The target was glutathione peroxidase from Agaricomycetes.

Target sequence: MTRADIKERVDKIIEENKVAVFSKSYCPYCMKAKKLLQNNYSDVQTTVLELDTENDGAQIQDYLQEKSGQRTVPNIFIGQKHIGGSSDLADLENEGKLKALMA

Starting nanobody, numbered sequentially along the chain: QVQLQESGGGLEQPGGSLRLSCATSGVISSILLVGWYRQAPGKQRELVATFYIDGSTYYADFVEGRFTISRDNAKNTVYLQMNGLRPEDTAVYYCHAVSGTGESGDDHDYWGQGTQVTVSS

Folding the sequences together gives this model.
């Protein structure tokens, strides 16, 4: 895919889903983030893209770094807002703030 | 560099067993994990199992206890013991390694050439 195609794909995933998670299947923090979302917010429209299964995964990570300042996974967006990683998500949940972002 | 060499694929009957091997060489001191993916024709590759540097393991749900990943440190080799093989396990199996400093974003992925596993229907 071209860089323009990467941008369009990523932006569309973020735009069209309440929660977008850019992930790698082998990553323990990605697993933790996905489990939190599945256990507590299973009714929320969520898309997970496993970058390790994508031919263009590295290019997607490069674009995510450009867009958000974060190249690491999990890379989480809620309501088109960059949330951060697994610890950021867990902090919001523990502070009772995550549910409001899902509305 | 890290070089990965897979072996052990082949043809097997349903219920049979195979042991896949992945020998690692090169700059192996930076390896954080070694694992296996599979890709069937017309499908996206998917993670099968991972052996992490701390000795822990991960298995995809479809493994259902049938496969075991292990490491022989003396040989720098990771094994996938595949038992209870099913026709749906037919795929090219790829060894995968991640190397880096343990900091996200700087890690490097390495892939082997793949080894074919075929389970007769």
């Amino acid at each position: 895919m071209t860089r323009a195609d990467i941008k369009e794909r990523v932006d569309k995933i973020i735009e069209e889903n309440k929660v977008a998670v850019f992930s790698k299947s082998y990553c323990p923090y990605c697993m933790k983030a996905k489990k939190l979302l599945q256990n507590n917010y299973s009714d929320v429209q969520t898309t997970v893209l496993e970058l390790d299964t994508e031919n263009d995964g590295a290019q997607i990570q490069d674009y995510l770094q450009e867009k958000s300042g974060q190249r690491t996974v999990p890379n989480i967006f809620i309501g088109q807002k960059h949330i951060g990683g697994s610890s950021d998500l867990a902090d919001l949940e523990n502070e009772g703030k995550l549910k409001a972002l899902m509305a | 560099q890290v070089q990965l060499q897979e072996s052990g694929g082949g043809l097997e009957q349903p219920g049979g067993s195979l042991r896949l091997s992945c020998a690692t060489s090169g700059v192996i001191s930076s390896i954080l994990l070694v694992g296996w993916y599979r890709q069937a024709p017309g499908k996206q590759r998917e993670l099968v199992a991972t052996f992490y540097i701390d000795g822990s393991t991960y298995y995809a749900d479809f493994v259902e206890g049938r496969f075991t990943i292990s490491r022989d440190n003396a040989k720098n080799t990771v094994y996938l013991q595949m038992n209870g093989l099913r026709p749906e396990d037919t795929a090219v199996y790829y060894c995968h390694a991640v190397s880096g400093t343990g900091e996200s974003g700087d890690d490097h992925d390495y892939w082997g050439q793949g080894t074919q596993v075929t389970v007769s229907s």

All structures and effects on binding described here were computed, not measured.

## Step 1: positions 102 and 107

The binder received isoleucine in place of Gly102 and glutamate in place of Asp107, both in CDR3. Predicted affinity increased, and this design became the reference, the base for further edits. Glu107 formed a salt bridge with target Lys24 that aspartate had not made, plausibly through its longer reach. Position 102 had no persistent contact before or after. In the framework, Tyr37 replaced Gln44 against target Thr53. The effects of the two edits were not separated.

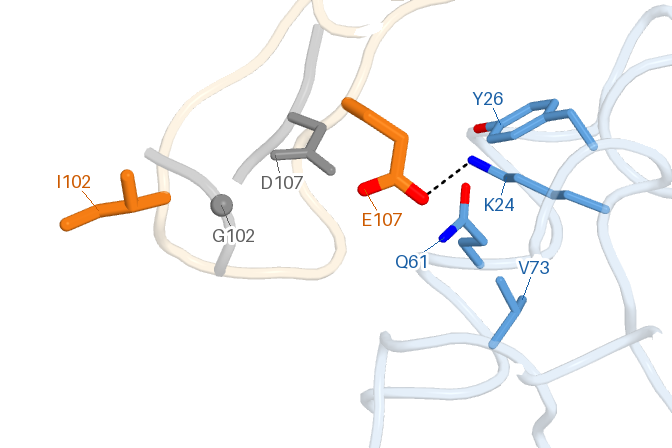
Glutamate in place of Asp107 and isoleucine in place of Gly102 (old side chains gray, new orange), with target Lys24, Tyr26, Gln61 and Val73 (blue). Throughout, dashed lines are the polar contacts of just the one model drawn; the text counts only contacts that most of the models share.

## Step 2: positions 33 and 107

Threonine in place of Leu33 (CDR1) and aspartate in place of Glu107 were together expected to reduce affinity sharply, so the reference stayed. Leu33 had rested on target Tyr26, and Glu107 had paired with target Lys24. Shorter side chains might have weakened either contact, but the variant could not be placed reliably on the target.

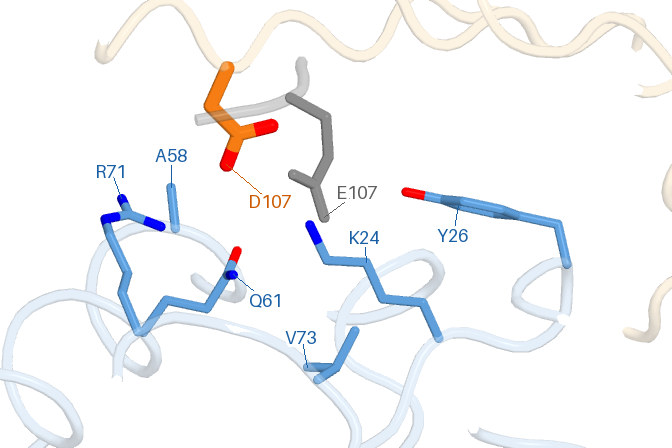
Aspartate in place of Glu107, superimposed on the reference pose near target Lys24, Tyr26 and Gln61.

## Step 3: position 31

Phenylalanine in place of Ile31 (CDR1) left predicted affinity essentially unchanged and was not adopted. Neither side chain engaged the target consistently. Binder Ile102 gained contact with target Tyr26, without evident benefit.

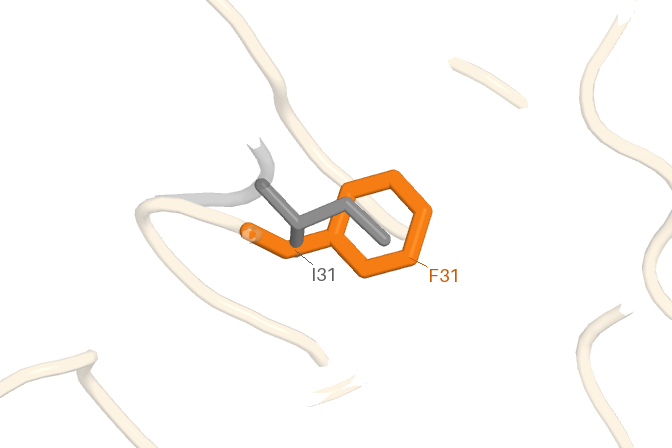
Phenylalanine in place of Ile31, with no target residue near enough to draw.

## Step 4: positions 32 and 99

Tyrosine in place of Leu32 (CDR1) and arginine in place of Ser99 (CDR3) were jointly expected to enhance affinity, and both entered the reference. Neither position held a lasting target contact before or after, but binder Ile102 now lay against target Tyr26, Cys27 and Tyr29. One or both edits may have acted indirectly, by positioning CDR3.

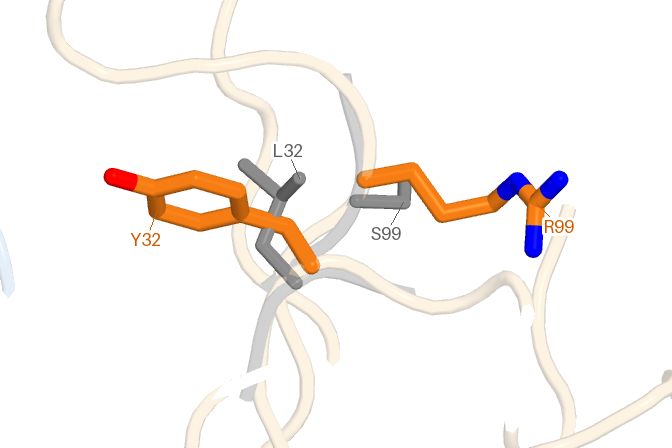
Tyrosine in place of Leu32 and arginine in place of Ser99, with no target residue in range.

## Step 5: positions 52 and 103

With valine in place of Tyr52 (CDR2) and asparagine in place of Glu103 (CDR3), predicted affinity decreased greatly, and both were discarded. Tyr52 had hydrogen-bonded to the backbone of target Tyr26 and leaned on target Pro28, while Glu103 had touched and hydrogen-bonded to target Tyr29. No dependable binding arrangement emerged, leaving the new contacts and the responsible edit unknown.

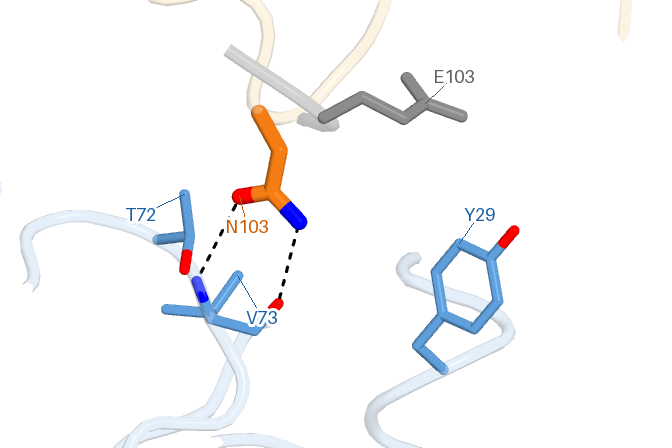
Asparagine in place of Glu103, with target Tyr29, Thr72 and Val73.

## Step 6: position 109

Asparagine in place of Asp109 (CDR3) was expected to hurt considerably and was not kept. Aspartate had made a salt bridge with target Lys24 and a hydrogen bond to target Tyr26; asparagine only grazed Tyr26. Binder Glu107 gained a hydrogen bond to that tyrosine, but binder Tyr37, Ile102 and Glu107 each lost some packing. Because asparagine is similar in size but neutral, the missing charge was the likely cause.

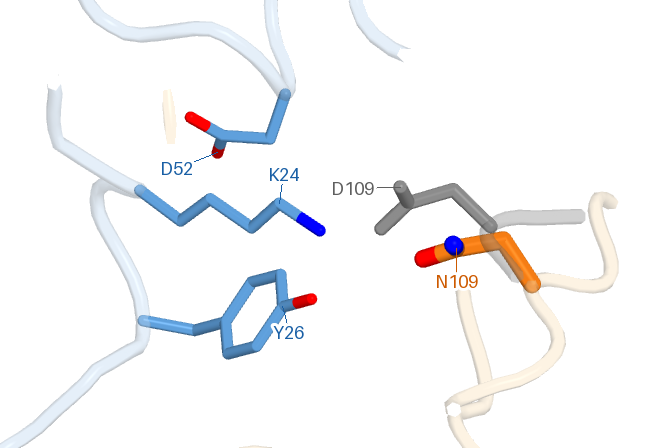
Asparagine in place of Asp109, with target Lys24, Tyr26 and Asp52.

## Step 7: positions 32 and 107

Glycine in place of Tyr32 was combined with aspartate in place of Glu107. Predicted affinity decreased steeply, and the reference stood. The binder sat differently on the target, with Gly32 just brushing target Tyr29. Asp107 kept neither glutamate's salt bridge to target Lys24 nor its hydrogen bond to target Gln61. A shorter acid, a more flexible CDR1 or both could have been responsible.

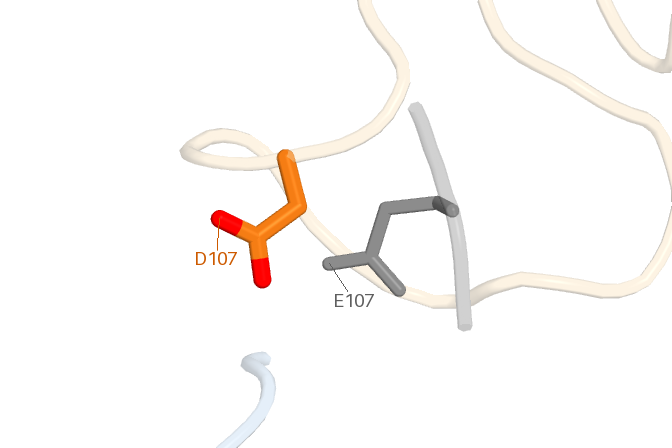
Aspartate in place of Glu107, with the old binder overlaid on the new pose and no target residue close enough to show.

## Step 8: positions 33 and 102

Alanine in place of Leu33, with lysine in place of Ile102, was expected to reduce affinity substantially, and the pair was dropped. Both positions lost contact with target Tyr26, and Lys102 lay on target Pro28 and Tyr29. Binder Glu107 lost its hydrogen bond to target Gln61, while binder Gln44 gained contacts with target Thr53 and Glu54. A charged side chain may have suited the largely nonpolar patch poorly, although this step did not isolate it.

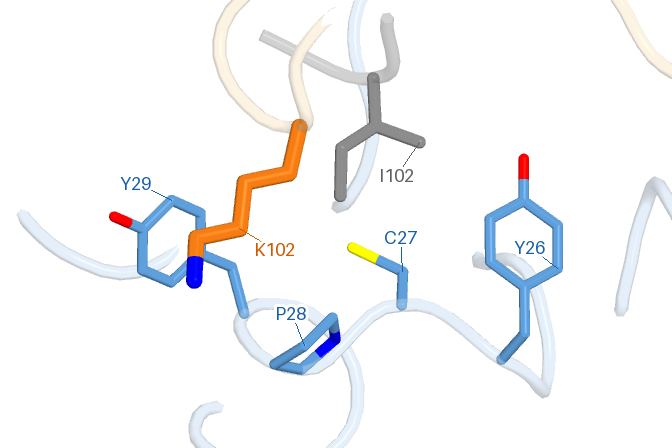
Lysine in place of Ile102, with target Tyr26, Cys27, Pro28 and Tyr29.

## Step 9: positions 103 and 109

Tyrosine in place of Glu103 and asparagine in place of Asp109 brought a large decrease in predicted affinity, and neither was retained. The modelled complex was too uncertain to show what became of their bonds to target Tyr29, Lys24 and Tyr26. Since Asn109 alone had been costly in step 6, little could be inferred about Tyr103.

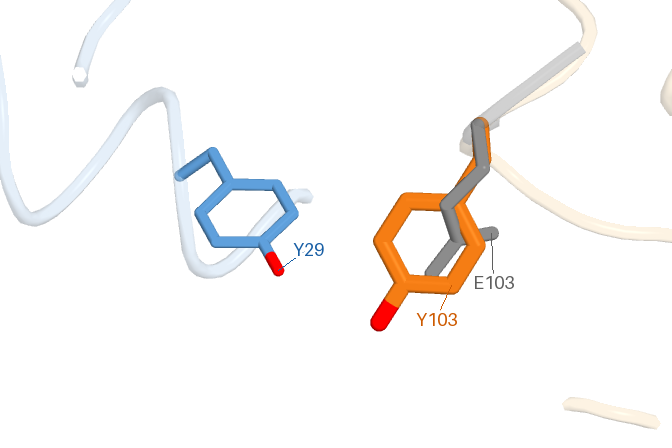
Tyrosine in place of Glu103, with target Tyr29.

## Step 10: position 52

Valine in place of Tyr52, now alone, was expected to reduce affinity, so tyrosine stayed. Valine lost both the hydrogen bond to the backbone of target Tyr26 and the contact with target Pro28. Being short and lacking a hydroxyl, it presumably could fill neither role of the tyrosine.

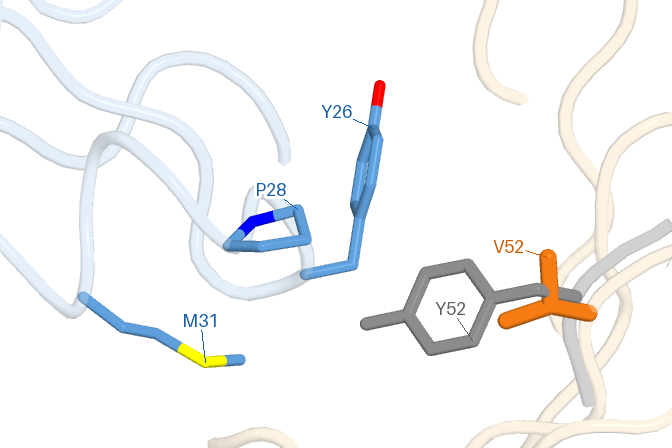
Valine in place of Tyr52, with target Tyr26, Pro28 and Met31.

## Step 11: positions 31, 106 and 108

The binder received phenylalanine in place of Ile31 and, in CDR3, phenylalanine in place of Asp106 and threonine in place of His108. Predicted affinity increased, and all three joined the reference. Asp106 had only skimmed target Arg71, whereas Phe106 settled against it, possibly in a cation–π interaction. Positions 31 and 108 still had no stable contact, making Phe106 a plausible but unproven source of the gain. Binder Glu103 lost its packing against target Tyr29, and binder Asp109 its hydrogen bond to target Tyr26.

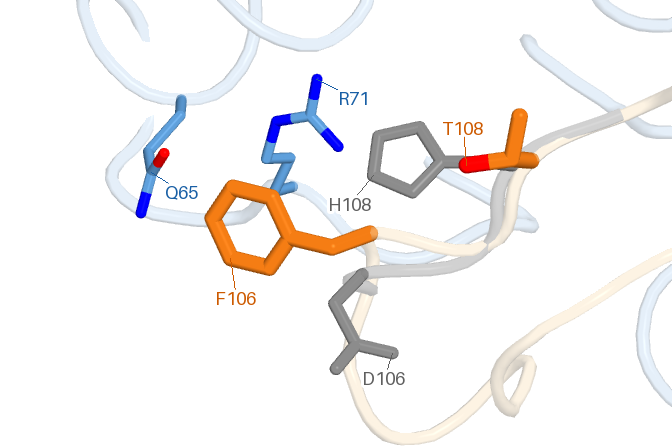
Phenylalanine in place of Asp106 and threonine in place of His108, with target Gln65 and Arg71.

## Step 12: positions 52 and 98

Histidine in place of Tyr52 and leucine in place of Val98 (CDR3) were together expected to hurt, leaving the reference unaltered. Leu98 rested on target Tyr26 as valine had. His52 scarcely reached that residue and lost the backbone hydrogen bond and the contact with target Pro28, echoing step 10. Binder Asp109 also lost its salt bridge to target Lys24, and either edit could have contributed.

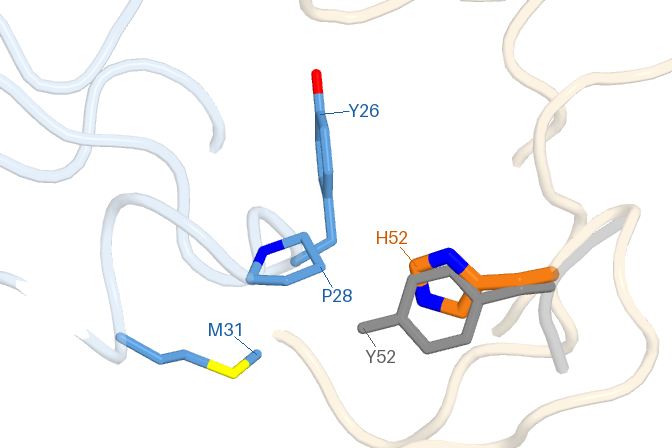
Histidine in place of Tyr52, with target Tyr26, Pro28 and Met31.

## Step 13: positions 32, 106 and 109

With lysine in place of Tyr32, valine in place of Phe106 and threonine in place of Asp109, predicted affinity decreased markedly, and none was kept. In the reference, Tyr32 had by now come to lie on target Tyr26, Phe106 met target Arg71 and Asp109 paired with target Lys24. All these contacts disappeared, so the loss could not be assigned to one edit.

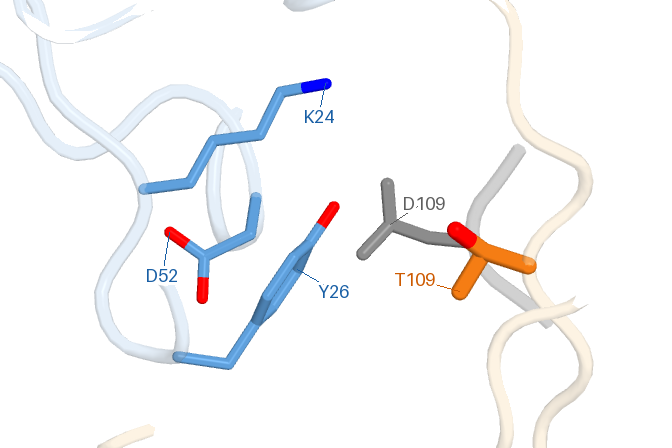
Threonine in place of Asp109, with target Lys24, Tyr26 and Asp52.

## Step 14: position 105

Threonine in place of Gly105 (CDR3) was expected to reduce affinity strongly and was set aside. The glycine backbone had hydrogen-bonded to target Arg71, which threonine hardly reached. The salt bridge from binder Asp109 to target Lys24 also broke, suggesting that a branched side chain disturbed a loop shape that glycine allowed.

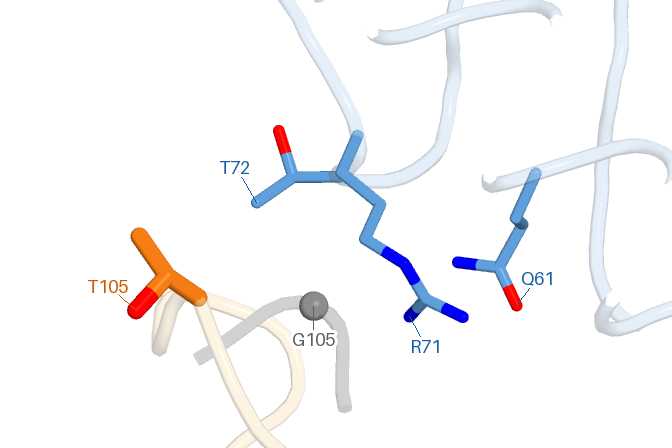
Threonine in place of Gly105, with target Gln61, Arg71 and Thr72.

## Step 15: position 33

Alanine in place of Leu33, now alone, was expected to help and was carried into the reference. Leucine had pressed against target Tyr26, whereas alanine made only glancing contact, so the contacts did not explain the gain. The result pointed toward Lys102 as the liability in step 8, although the reference had changed since then.

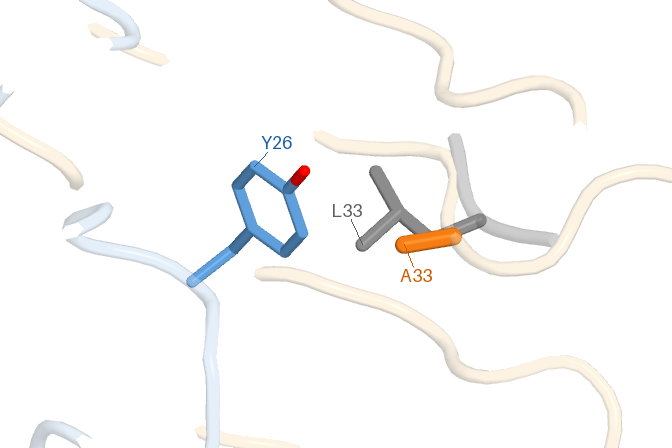
Alanine in place of Leu33, with target Tyr26.

## Step 16: position 105

With tyrosine in place of Gly105, predicted affinity decreased, and glycine remained. Tyr105 kept the backbone hydrogen bond to target Arg71 and added packing against target Arg71 and Thr72. However, binder Ile102 exchanged target Tyr29 for Cys27, and binder Glu107 and Asp109 lost their bonds to target Gln61 and Lys24, respectively. As with threonine, a side chain here appeared to unsettle the rest of CDR3.

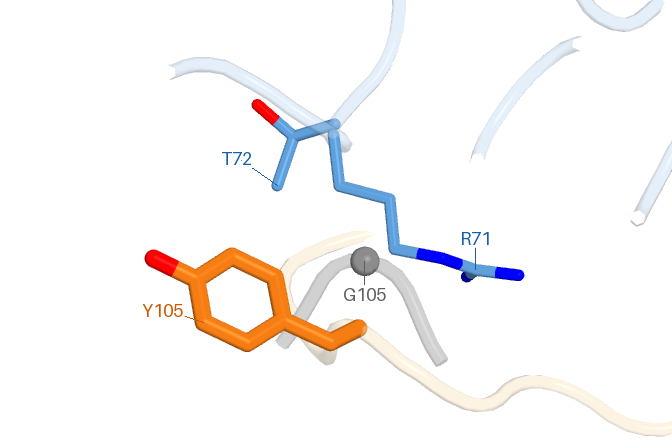
Tyrosine in place of Gly105, with target Arg71 and Thr72.

## Final design and target preferences

The best design was that of step 15, with predicted affinity far above the start and a confidently modelled interface. It carried Phe31, Tyr32, Ala33, Arg99, Ile102, Phe106, Glu107 and Thr108.

Final sequence: QVQLQESGGGLEQPGGSLRLSCATSGVISSFYAVGWYRQAPGKQRELVATFYIDGSTYYADFVEGRFTISRDNAKNTVYLQMNGLRPEDTAVYYCHAVRGTIESGFETDYWGQGTQVTVSS

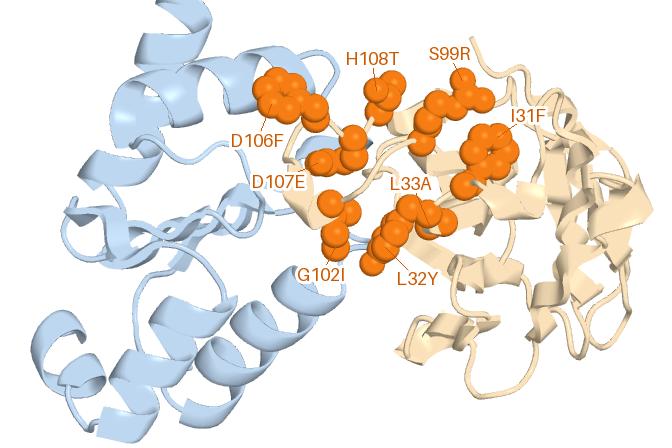
The final complex, with the target pale blue, the binder pale orange and side chains that differ from the start as orange spheres.

The predictions favored a binder that surrounded target Tyr26 with aromatic and nonpolar side chains: Tyr32, Leu47, His96, Val98 and Ile102. They preferred tyrosine at binder position 52, reaching both the backbone of target Tyr26 and target Pro28. Beside target Lys24 they favored two acids, Asp109 and Glu107, and at target Arg71 the backbone of Gly105 and the ring of Phe106. Binder Tyr37, Tyr58 and Glu103 added contacts with target Asp52, Met31 and Tyr29, respectively.

Single edits argued for alanine over leucine at binder position 33, and against neutralizing Asp109, shrinking Tyr52 or adding a side chain at 105. The case against aspartate at 107, lysine at 102 and removing the rings at 32 and 106 was less certain, resting only on combined edits. Overall, the predictions favored keeping the CDR3 salt bridges intact over adding packing at their expense.